# Side-chain preferences of a minibinder against a Microbacterium sortase

A lone cysteine, the hallmark residue of sortases, lies on a strand within the site examined here. The target was a sortase from Microbacterium, possibly one domain of the full protein, and its partner was a 67-residue minibinder.

Target sequence: MRLRAASHGLDVALGSLDSVDGEVTPPGFTSAYVVRDRSVALDDASTGTVVVAMHALSGGSAPGNAFIDPTTGTTMVGAGDLIDVATTRYTVTQVRRVPKPDLAFDEYLWIPAAGRLIVITCVPREGTAARDNLVVIAQATPTP

Starting binder sequence: QSKKSNEPFKFFLFEDSNLTQEQIIKKPGVDSLEEIDELYILFEKDHLNEGTKKFEKWLKKYIKENK

Predicted structure:
């Protein structure tokens, strides 16, 4: 299974994890990960939310770096961009920066929503630890 | 469905914006970032959903015993 955003040169392996008491840390730095306990099954993507987490590094080599320039802090992904999660194609609708302590309490992100993708990575900062997550929100093409 | 889906959700992504690739691989003693991802697949065979902190401990032990 793959996570793809071809317009950003992103094409990585898609693994999975369950959170442990609400904590999510992607174990690898070259793959993206479905958060299973917050996601519907990938084969049932039209019925709910799929949550994907991945690292971003100030050195520019992790999957999240396709969406953020670590030197300038510029968001490289925007509304209208395409993201493929396995066999489901999503179109980005919104990109947000959310402080890490606030992420769990963001009601908009965690309400049920059919055909929704949430991709979460960190916002790297040169010489300084990141304080925010980048949150990419996308919508699947409706089933006819 | 996960039995945690109705609880307040703490979502903490690992913060590594101040680490280089060389620093990340040197700590466990692997040759590449991709090796970490591959070893996670191996770890999961017996430790499904145990989380990254347990994986990091396992990885250090695995490298020490196998390299």
């Amino acid at each position: 299974m793959r996570l793809r955003a071809a317009s950003h040169g992103l094409d990585v392996a898609l693994g999975s994890l369950d959170s442990v008491d609400g904590e999510v840390t992607p174990p690898g730095f070259t793959s993206a990960y479905v958060v299973r306990d917050r996601s519907v099954a990938l084969d049932d993507a039209s019925t709910g939310t799929v949550v994907v987490a991945m690292h971003a590094l100030s050195g520019g080599s992790a999957p999240g770096n396709a969406f953020i320039d670590p030197t300038t802090g510029t968001t490289m992904v925007g509304a209208g961009d395409l993201i493929d999660v396995a066999t489901t194609r999503y179109t980005v609708t919104q990109v947000r920066r959310v402080p890490k302590p606030d992420l769990a309490f963001d009601e908009y992100l965690w309400i049920p929503a059919a055909g929704r993708l949430i991709v979460i990575t960190c916002v790297p900062r040169e010489g300084t630890a990141a304080r925010d997550n980048l949150v990419v929100i996308a919508q699947a093409t409706p089933t006819p | 469905q996960s039995k945690k889906s109705n609880e307040p959700f703490k979502f903490f992504l690992f913060e590594d914006s101040n680490l280089t690739q060389e620093q990340i691989i040197k700590k466990p003693g692997v040759d590449s970032l991709e090796e970490i991802d591959e070893l996670y697949i191996l770890f999961e065979k017996d430790h499904l959903n145990e989380g990254t902190k347990k994986f990091e401990k396992w990885l250090k032990k695995y490298i020490k015993e196998n390299k």

Nothing was measured in a laboratory; all structures and outcomes were computed. Each round altered the best binder so far, termed the reference, and was compared with it.

## The extended loop and the helical face

The starting binder laid an extended, phenylalanine-rich loop across target residues including Val24, Trp110 and Ile120, while its helices met the target loop from Thr25 to Ser31.

In round 1, in the lysine 10 to arginine variant, the predicted interaction with the target was preserved. The binder's loop lysine had rested against target Gly22, and the arginine could not be placed reliably. Keeping a long, positive side chain may have sufficed. The reference was unchanged.

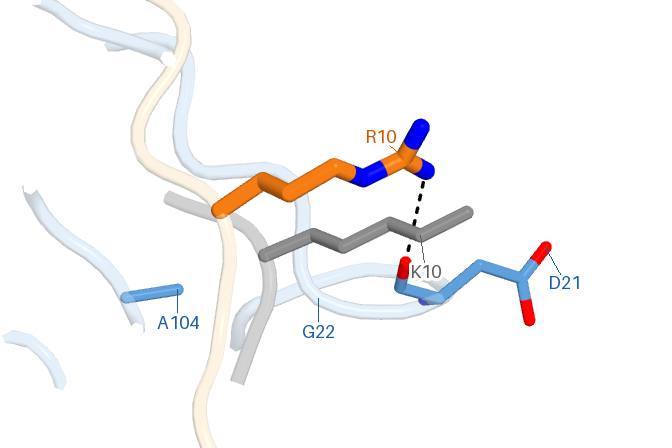
Lysine 10 to arginine, with the old side chain in gray, the new in orange, and target Asp21, Gly22 and Ala104 in blue. Throughout, dashed lines are the polar contacts of just the one model drawn; the text counts only contacts that most of the models share.

Round 2 combined leucine 33 to asparagine with threonine 52 to leucine, and relative to the reference the pair was predicted to bind worse. Binder Leu33, in helix 2, had contacted target Phe29, while binder Thr52, in helix 3, had hydrogen-bonded to the backbone of target Thr25. The new geometry was uncertain, but losing either the nonpolar contact or the hydroxyl could have been responsible.

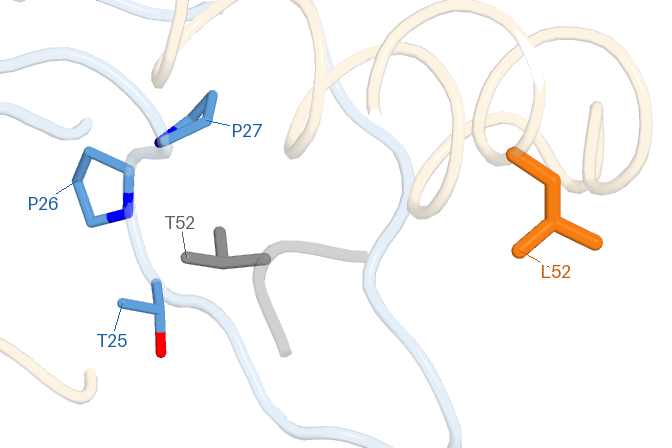
Threonine 52 to leucine, overlaid on the earlier pose beside target Thr25, Pro26 and Pro27.

When edited by serine 17 to valine and aspartate 37 to histidine in round 3, the binder was expected to bind less strongly. Its loop residue Ser17 had formed a backbone hydrogen bond with target Ser58. Its Asp37, in helix 2, had hydrogen-bonded to the target backbone from Phe29 to Ser31 and to the hydroxyls there. Histidine probably could not replace that carboxylate, although no dependable structure emerged and neither substitution was tested alone.

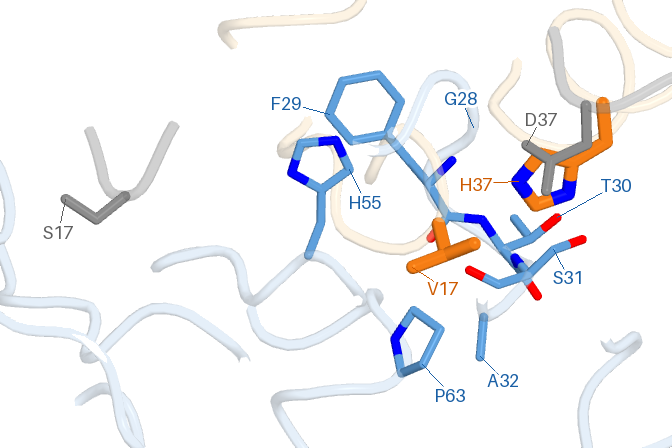
Aspartate 37 to histidine and serine 17 to valine, overlaid on the earlier pose with target Phe29, Thr30, Ser31 and His55.

Carrying phenylalanine 9 to isoleucine, the round 4 binder was predicted to bind better than the reference. The loop phenylalanine had touched target Ser19, Gly22, Arg38 and Trp110, of which isoleucine kept Arg38 and Trp110. A compact, branched side chain may have fitted beside the tryptophan more comfortably than a ring. This variant became the reference.

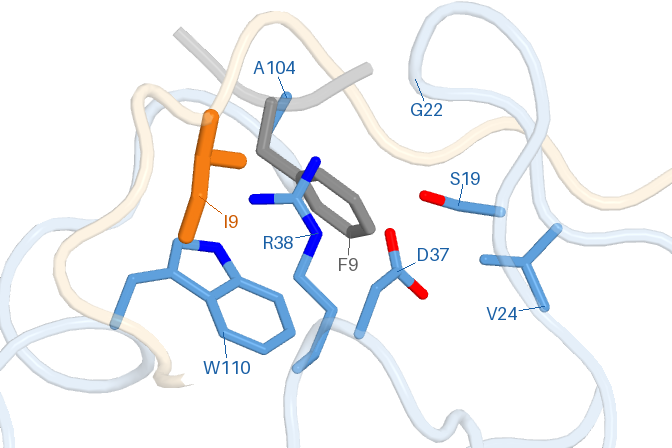
Phenylalanine 9 to isoleucine among target Ser19, Gly22, Arg38 and Trp110.

In round 5, introducing serine 2 to phenylalanine and aspartate 16 to tryptophan greatly decreased the binder's computed affinity. Neither original loop residue had made persistent contact with the target, and the variant's placement was unresolved, so the contacts offered no explanation.

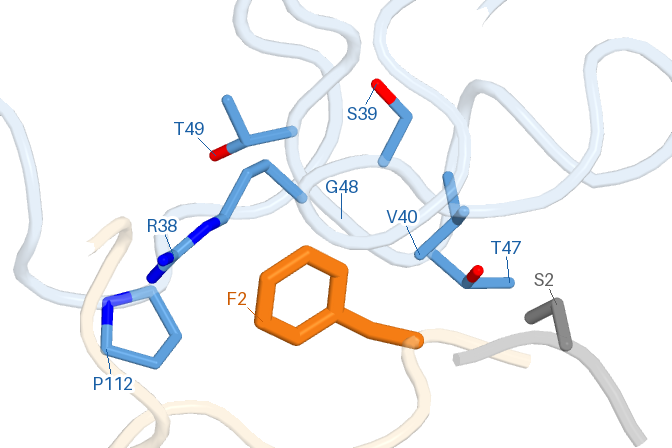
Serine 2 to phenylalanine, overlaid on the earlier pose near target Arg38, Ser39 and Val40.

With glutamate 7 to isoleucine and threonine 52 to serine in place in round 6, modelled engagement of the target was worse than for the reference. Binder Glu7, in the loop, had only grazed target Arg38, and neither new residue could be located with confidence. Serine retains a hydroxyl but lacks threonine's methyl group, which may have mattered against target Thr25 and Pro27, though either substitution could have contributed.

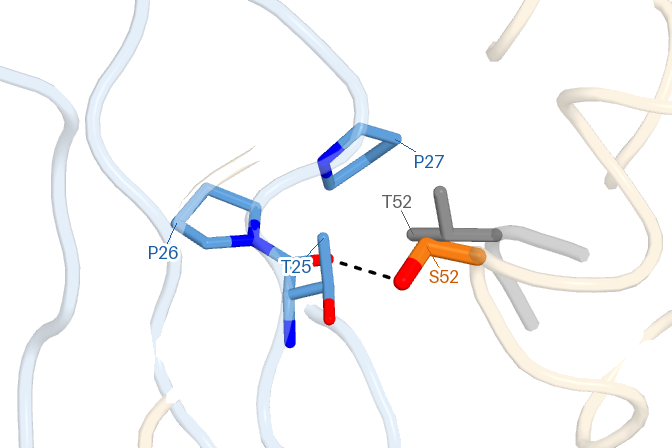
Threonine 52 to serine beside target Thr25, Pro26 and Pro27.

## Around target Asp18, Pro27 and Phe29

In the asparagine 49 to histidine variant of round 7, the predicted interaction was greatly strengthened. The asparagine, in the binder loop preceding helix 3, had hydrogen-bonded to target Arg36. Histidine instead lay against target Asp18 and hydrogen-bonded to it through both side chain and backbone, while binder Ser17 regained its backbone bond with target Ser58. The imidazole ring probably suited the carboxylate by offering a donor and a packing surface together. His49 was carried forward.

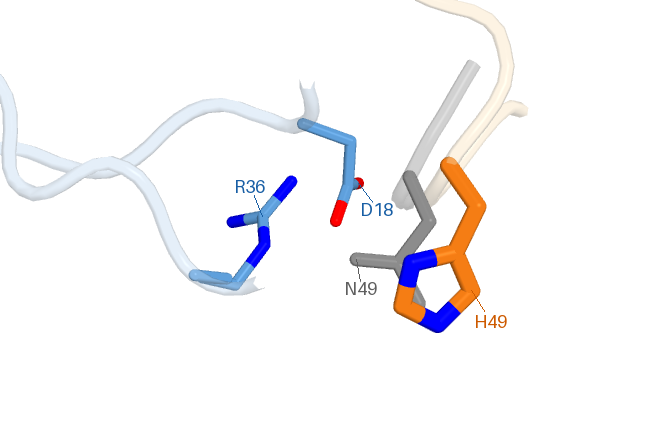
Asparagine 49 to histidine with target Asp18 and Arg36.

Round 8 paired proline 8 to lysine with phenylalanine 55 to leucine, which relative to the reference was expected to bind far worse. Binder Pro8 had brushed target Gly22 and Ala104, and binder Phe55, in helix 3, had leaned on target Pro27. No reliable pose was obtained. A more flexible loop and the loss of aromatic packing against proline were both plausible causes.

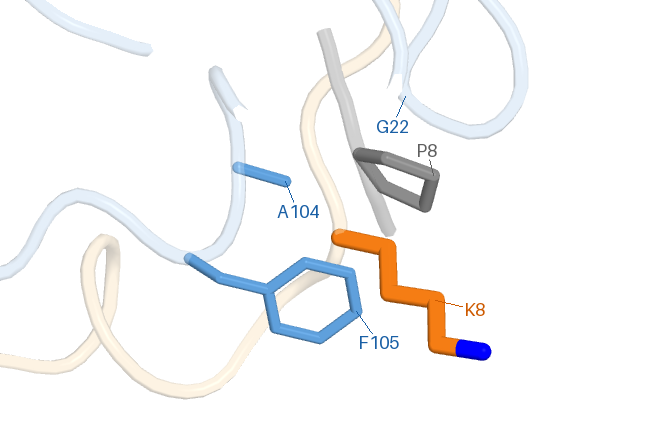
Proline 8 to lysine near target Gly22, Ala104 and Phe105.

Edited by lysine 10 to arginine and leucine 33 to tyrosine in round 9, the binder was predicted to bind much less strongly. Arginine kept the lysine's backbone pairing with target Gly22 but lost that with Val24, and position 33 shifted from target Phe29 to Thr30. Hydrogen bonds to target Arg38 and Ser58 also disappeared. The arginine had been tolerated in round 1, which cast suspicion on the bulky tyrosine, although that test used an earlier reference.

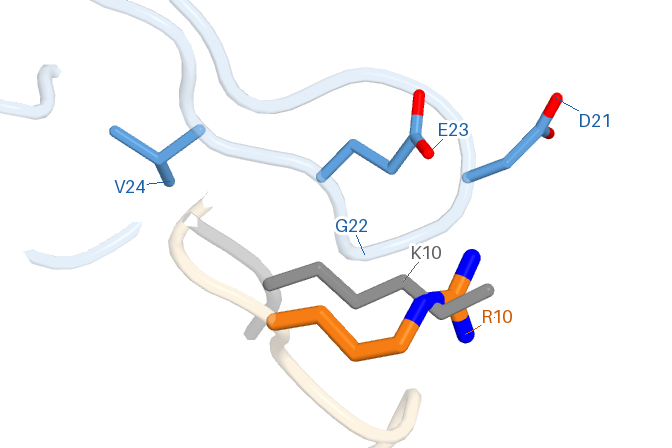
Lysine 10 to arginine alongside target Asp21, Gly22, Glu23 and Val24.

Carrying aspartate 16 to phenylalanine and phenylalanine 55 to methionine, the round 10 binder was computed to bind far worse than the reference. The original residues had contacted target Phe29 and Pro27, respectively, and the positions of their replacements were uncertain. Both sites had figured in earlier large losses, consistent with preferences for aspartate at 16 and a ring at 55, but neither was isolated.

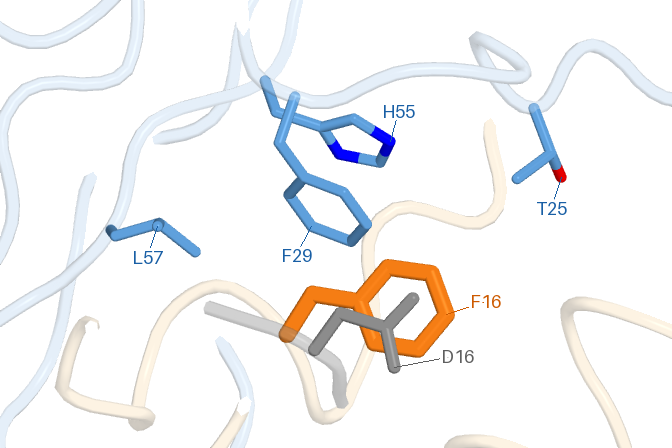
Aspartate 16 to phenylalanine near target Thr25, Phe29, His55 and Leu57.

In round 11, introducing glutamate 7 to glutamine and threonine 52 to asparagine sharply decreased predicted affinity. Glutamine removed a negative charge near target Asp21 and kept the backbone bond to target Arg38. Asparagine still touched target Thr25 and Pro27 but lacked threonine's hydrogen bond to the Thr25 backbone. That loss seemed the likelier cause, since every variant replacing binder Thr52 had fared worse, albeit always with another substitution.

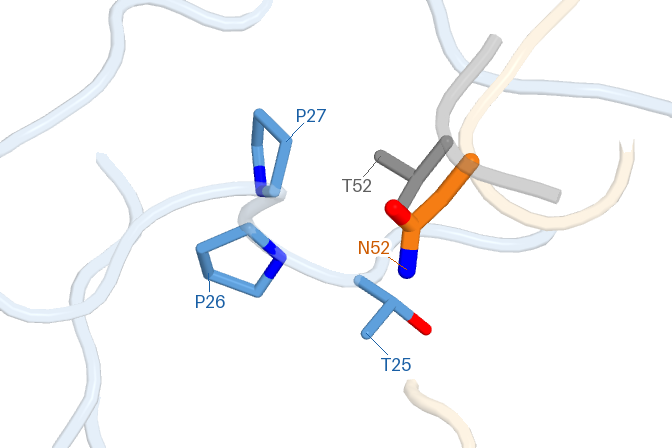
Threonine 52 to asparagine beside target Thr25, Pro26 and Pro27.

## Between target Glu23 and Cys122

With leucine 13 to aspartate and phenylalanine 14 to glycine in place in round 12, the target was predicted to be engaged about as well as by the reference. The loop leucine had contacted target Pro26, His55 and Cys122, and the phenylalanine target Cys122 and Asn133. Aspartate stayed against the cysteine and formed a salt bridge with target Lys100, whereas glycine scarcely reached target Ala129. The charge pair may have offset the lost packing. Neither substitution was retained.

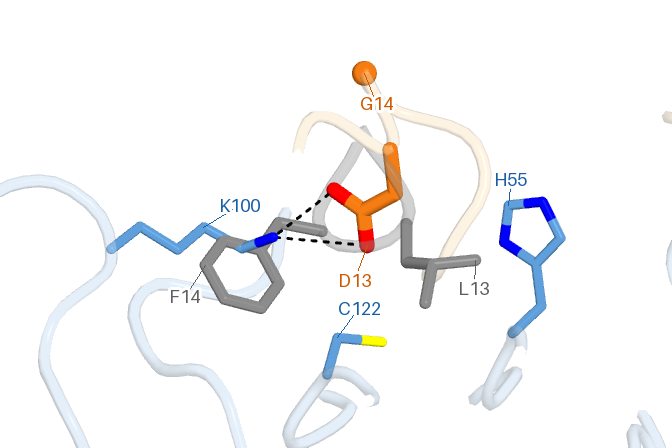
Leucine 13 to aspartate and phenylalanine 14 to glycine near target His55, Lys100 and Cys122, with the old binder overlaid on the new pose.

In round 13, in the variant with leucine 13 to asparagine and glutamate 56 to arginine, the modelled interaction was strengthened. Asparagine left the leucine's site, hydrogen-bonding to target Glu23, touching Thr25 and pairing its backbone with Val24. In helix 3, where glutamate had made no lasting contact, arginine lay against target Pro27 and hydrogen-bonded to its backbone. Binder Phe11 also gained backbone pairing with target Val24. Both new side chains supplied donors to target oxygens, so either could have helped, and both entered the reference.

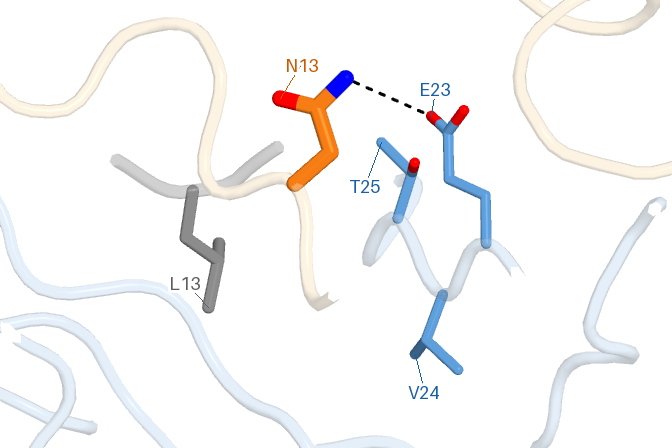
Leucine 13 to asparagine beside target Glu23, Val24 and Thr25, with the old binder overlaid on the new pose.

Round 14 joined phenylalanine 11 to tyrosine with proline 28 to tyrosine, and relative to the reference this variant was predicted to bind better. Binder Tyr11 preserved the backbone bonds to target Gly22 and Val24 and the contact with Glu23, and also reached Lys100. Binder Tyr28, in helix 1, met target Phe29, whereas the proline had lacked a stable partner. Added packing at either site may have explained the gain. Both tyrosines were kept.

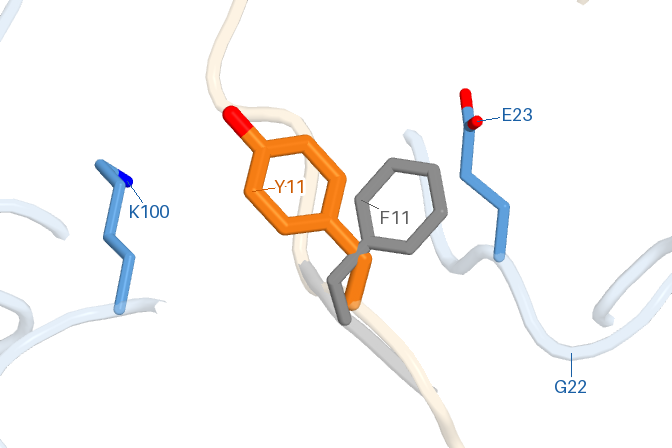
Phenylalanine 11 to tyrosine with target Gly22, Glu23 and Lys100.

## The loops bordering the site

Edited by leucine 19 to methionine in round 15, the binder was expected to bind less strongly. Both residues, in the binder's loop, only skimmed target Leu57, Ser58 and Gly59, so local contacts did not explain the result. Elsewhere, binder Phe14 lost touch with target Ala53, although binder Arg56 gained contacts.

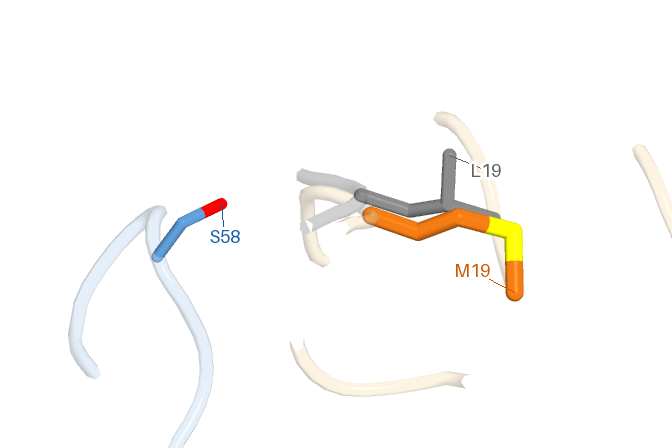
Leucine 19 to methionine near target Ser58.

Carrying serine 17 to aspartate and asparagine 18 to glycine, the round 16 binder was modelled as binding worse than the reference. Both original loop residues had hydrogen-bonded through their backbones to target Ser58. Aspartate instead formed a salt bridge with target Lys100, and glycine lay loosely near target Thr128. The salt bridge apparently did not compensate for releasing that anchorage.

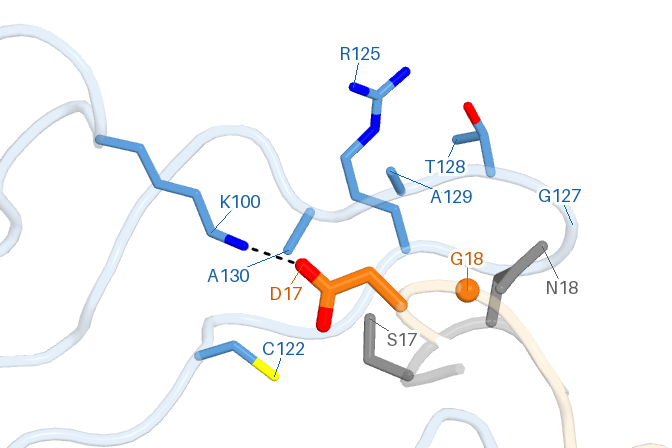
Serine 17 to aspartate and asparagine 18 to glycine with target Lys100, Arg125, Thr128 and Ala129.

In round 17, introducing glycine 51 to phenylalanine greatly decreased computed affinity. The glycine, just before helix 3, had lightly touched target Asp18 and Val20, whereas the ring found no consistent partner. Binder Ser5 also lost its hydrogen bond to target Arg38. This turn may have required glycine's small size or backbone freedom.

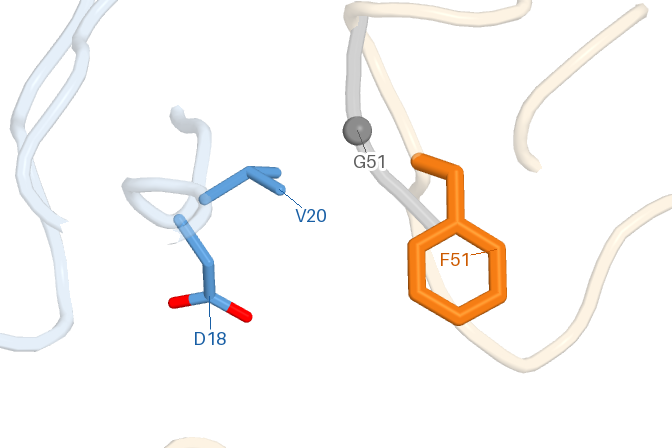
Glycine 51 to phenylalanine near target Asp18 and Val20.

With arginine 56 to aspartate in place in round 18, predicted engagement was far worse than for the reference. Both the packing against target Pro27 and the hydrogen bond to its backbone vanished. Aspartate is short and cannot donate to a carbonyl, and like the earlier glutamate it made no sustained contact. This single substitution supported a contribution from the arginine itself.

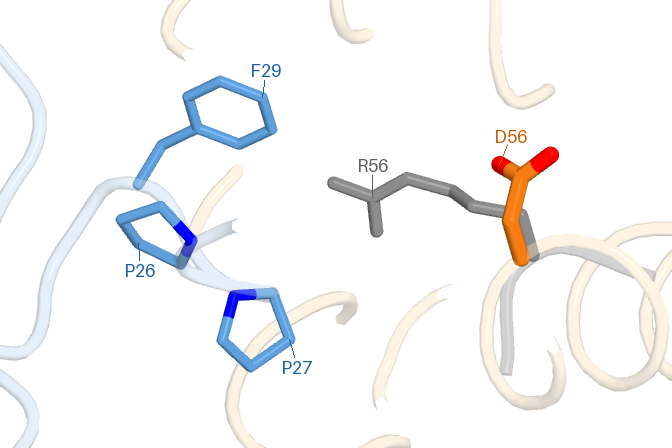
Arginine 56 to aspartate beside target Pro26, Pro27 and Phe29.

In the glutamate 15 to leucine variant of round 19, the predicted interaction was weakened. The loop glutamate had rested on target Thr25, while leucine made only glancing contact with Thr25, Phe29 and His55. A nonpolar side chain probably gained little where it could not be buried.

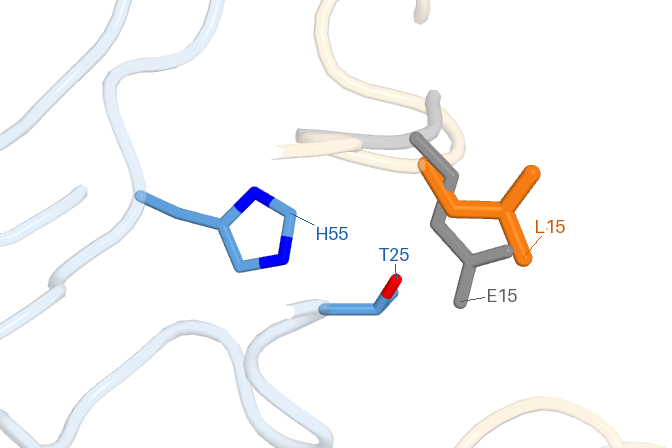
Glutamate 15 to leucine near target Thr25 and His55.

## The interface as a whole

The best design was the round 14 variant, predicted to bind far better than the start. It carried Ile9, Tyr11, Asn13, Tyr28, His49 and Arg56.

Final binder sequence: QSKKSNEPIKYFNFEDSNLTQEQIIKKYGVDSLEEIDELYILFEKDHLHEGTKKFRKWLKKYIKENK

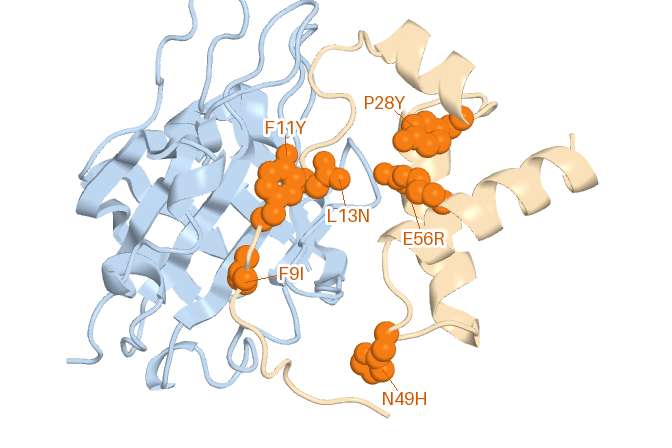
The final complex, with the target in pale blue, the binder in pale orange and side chains differing from the start as orange spheres.

The predictions favored a binder loop that paired its backbone with target Gly22, Val24 and Ser58 and set a compact hydrophobe at position 9 against target Trp110. Binder Phe12 and Phe14 covered the nonpolar surface around target Ile120, although Phe14 was dispensable alongside aspartate at 13. Tyrosines at binder positions 11 and 28 and asparagine at 13 were favored as members of paired substitutions.

On the helical face, the clearest preferences were histidine at 49 for target Asp18 and arginine at 56 for target Pro27. Paired substitutions suggested keeping the binder's Asp37 and Thr52 for hydrogen bonds to the target backbone, and its Leu33 and Phe55 for packing. The predictions disfavored an acid at binder position 56, bulk at 51, leucine at 15, methionine at 19 and, less certainly, an aromatic ring at 16.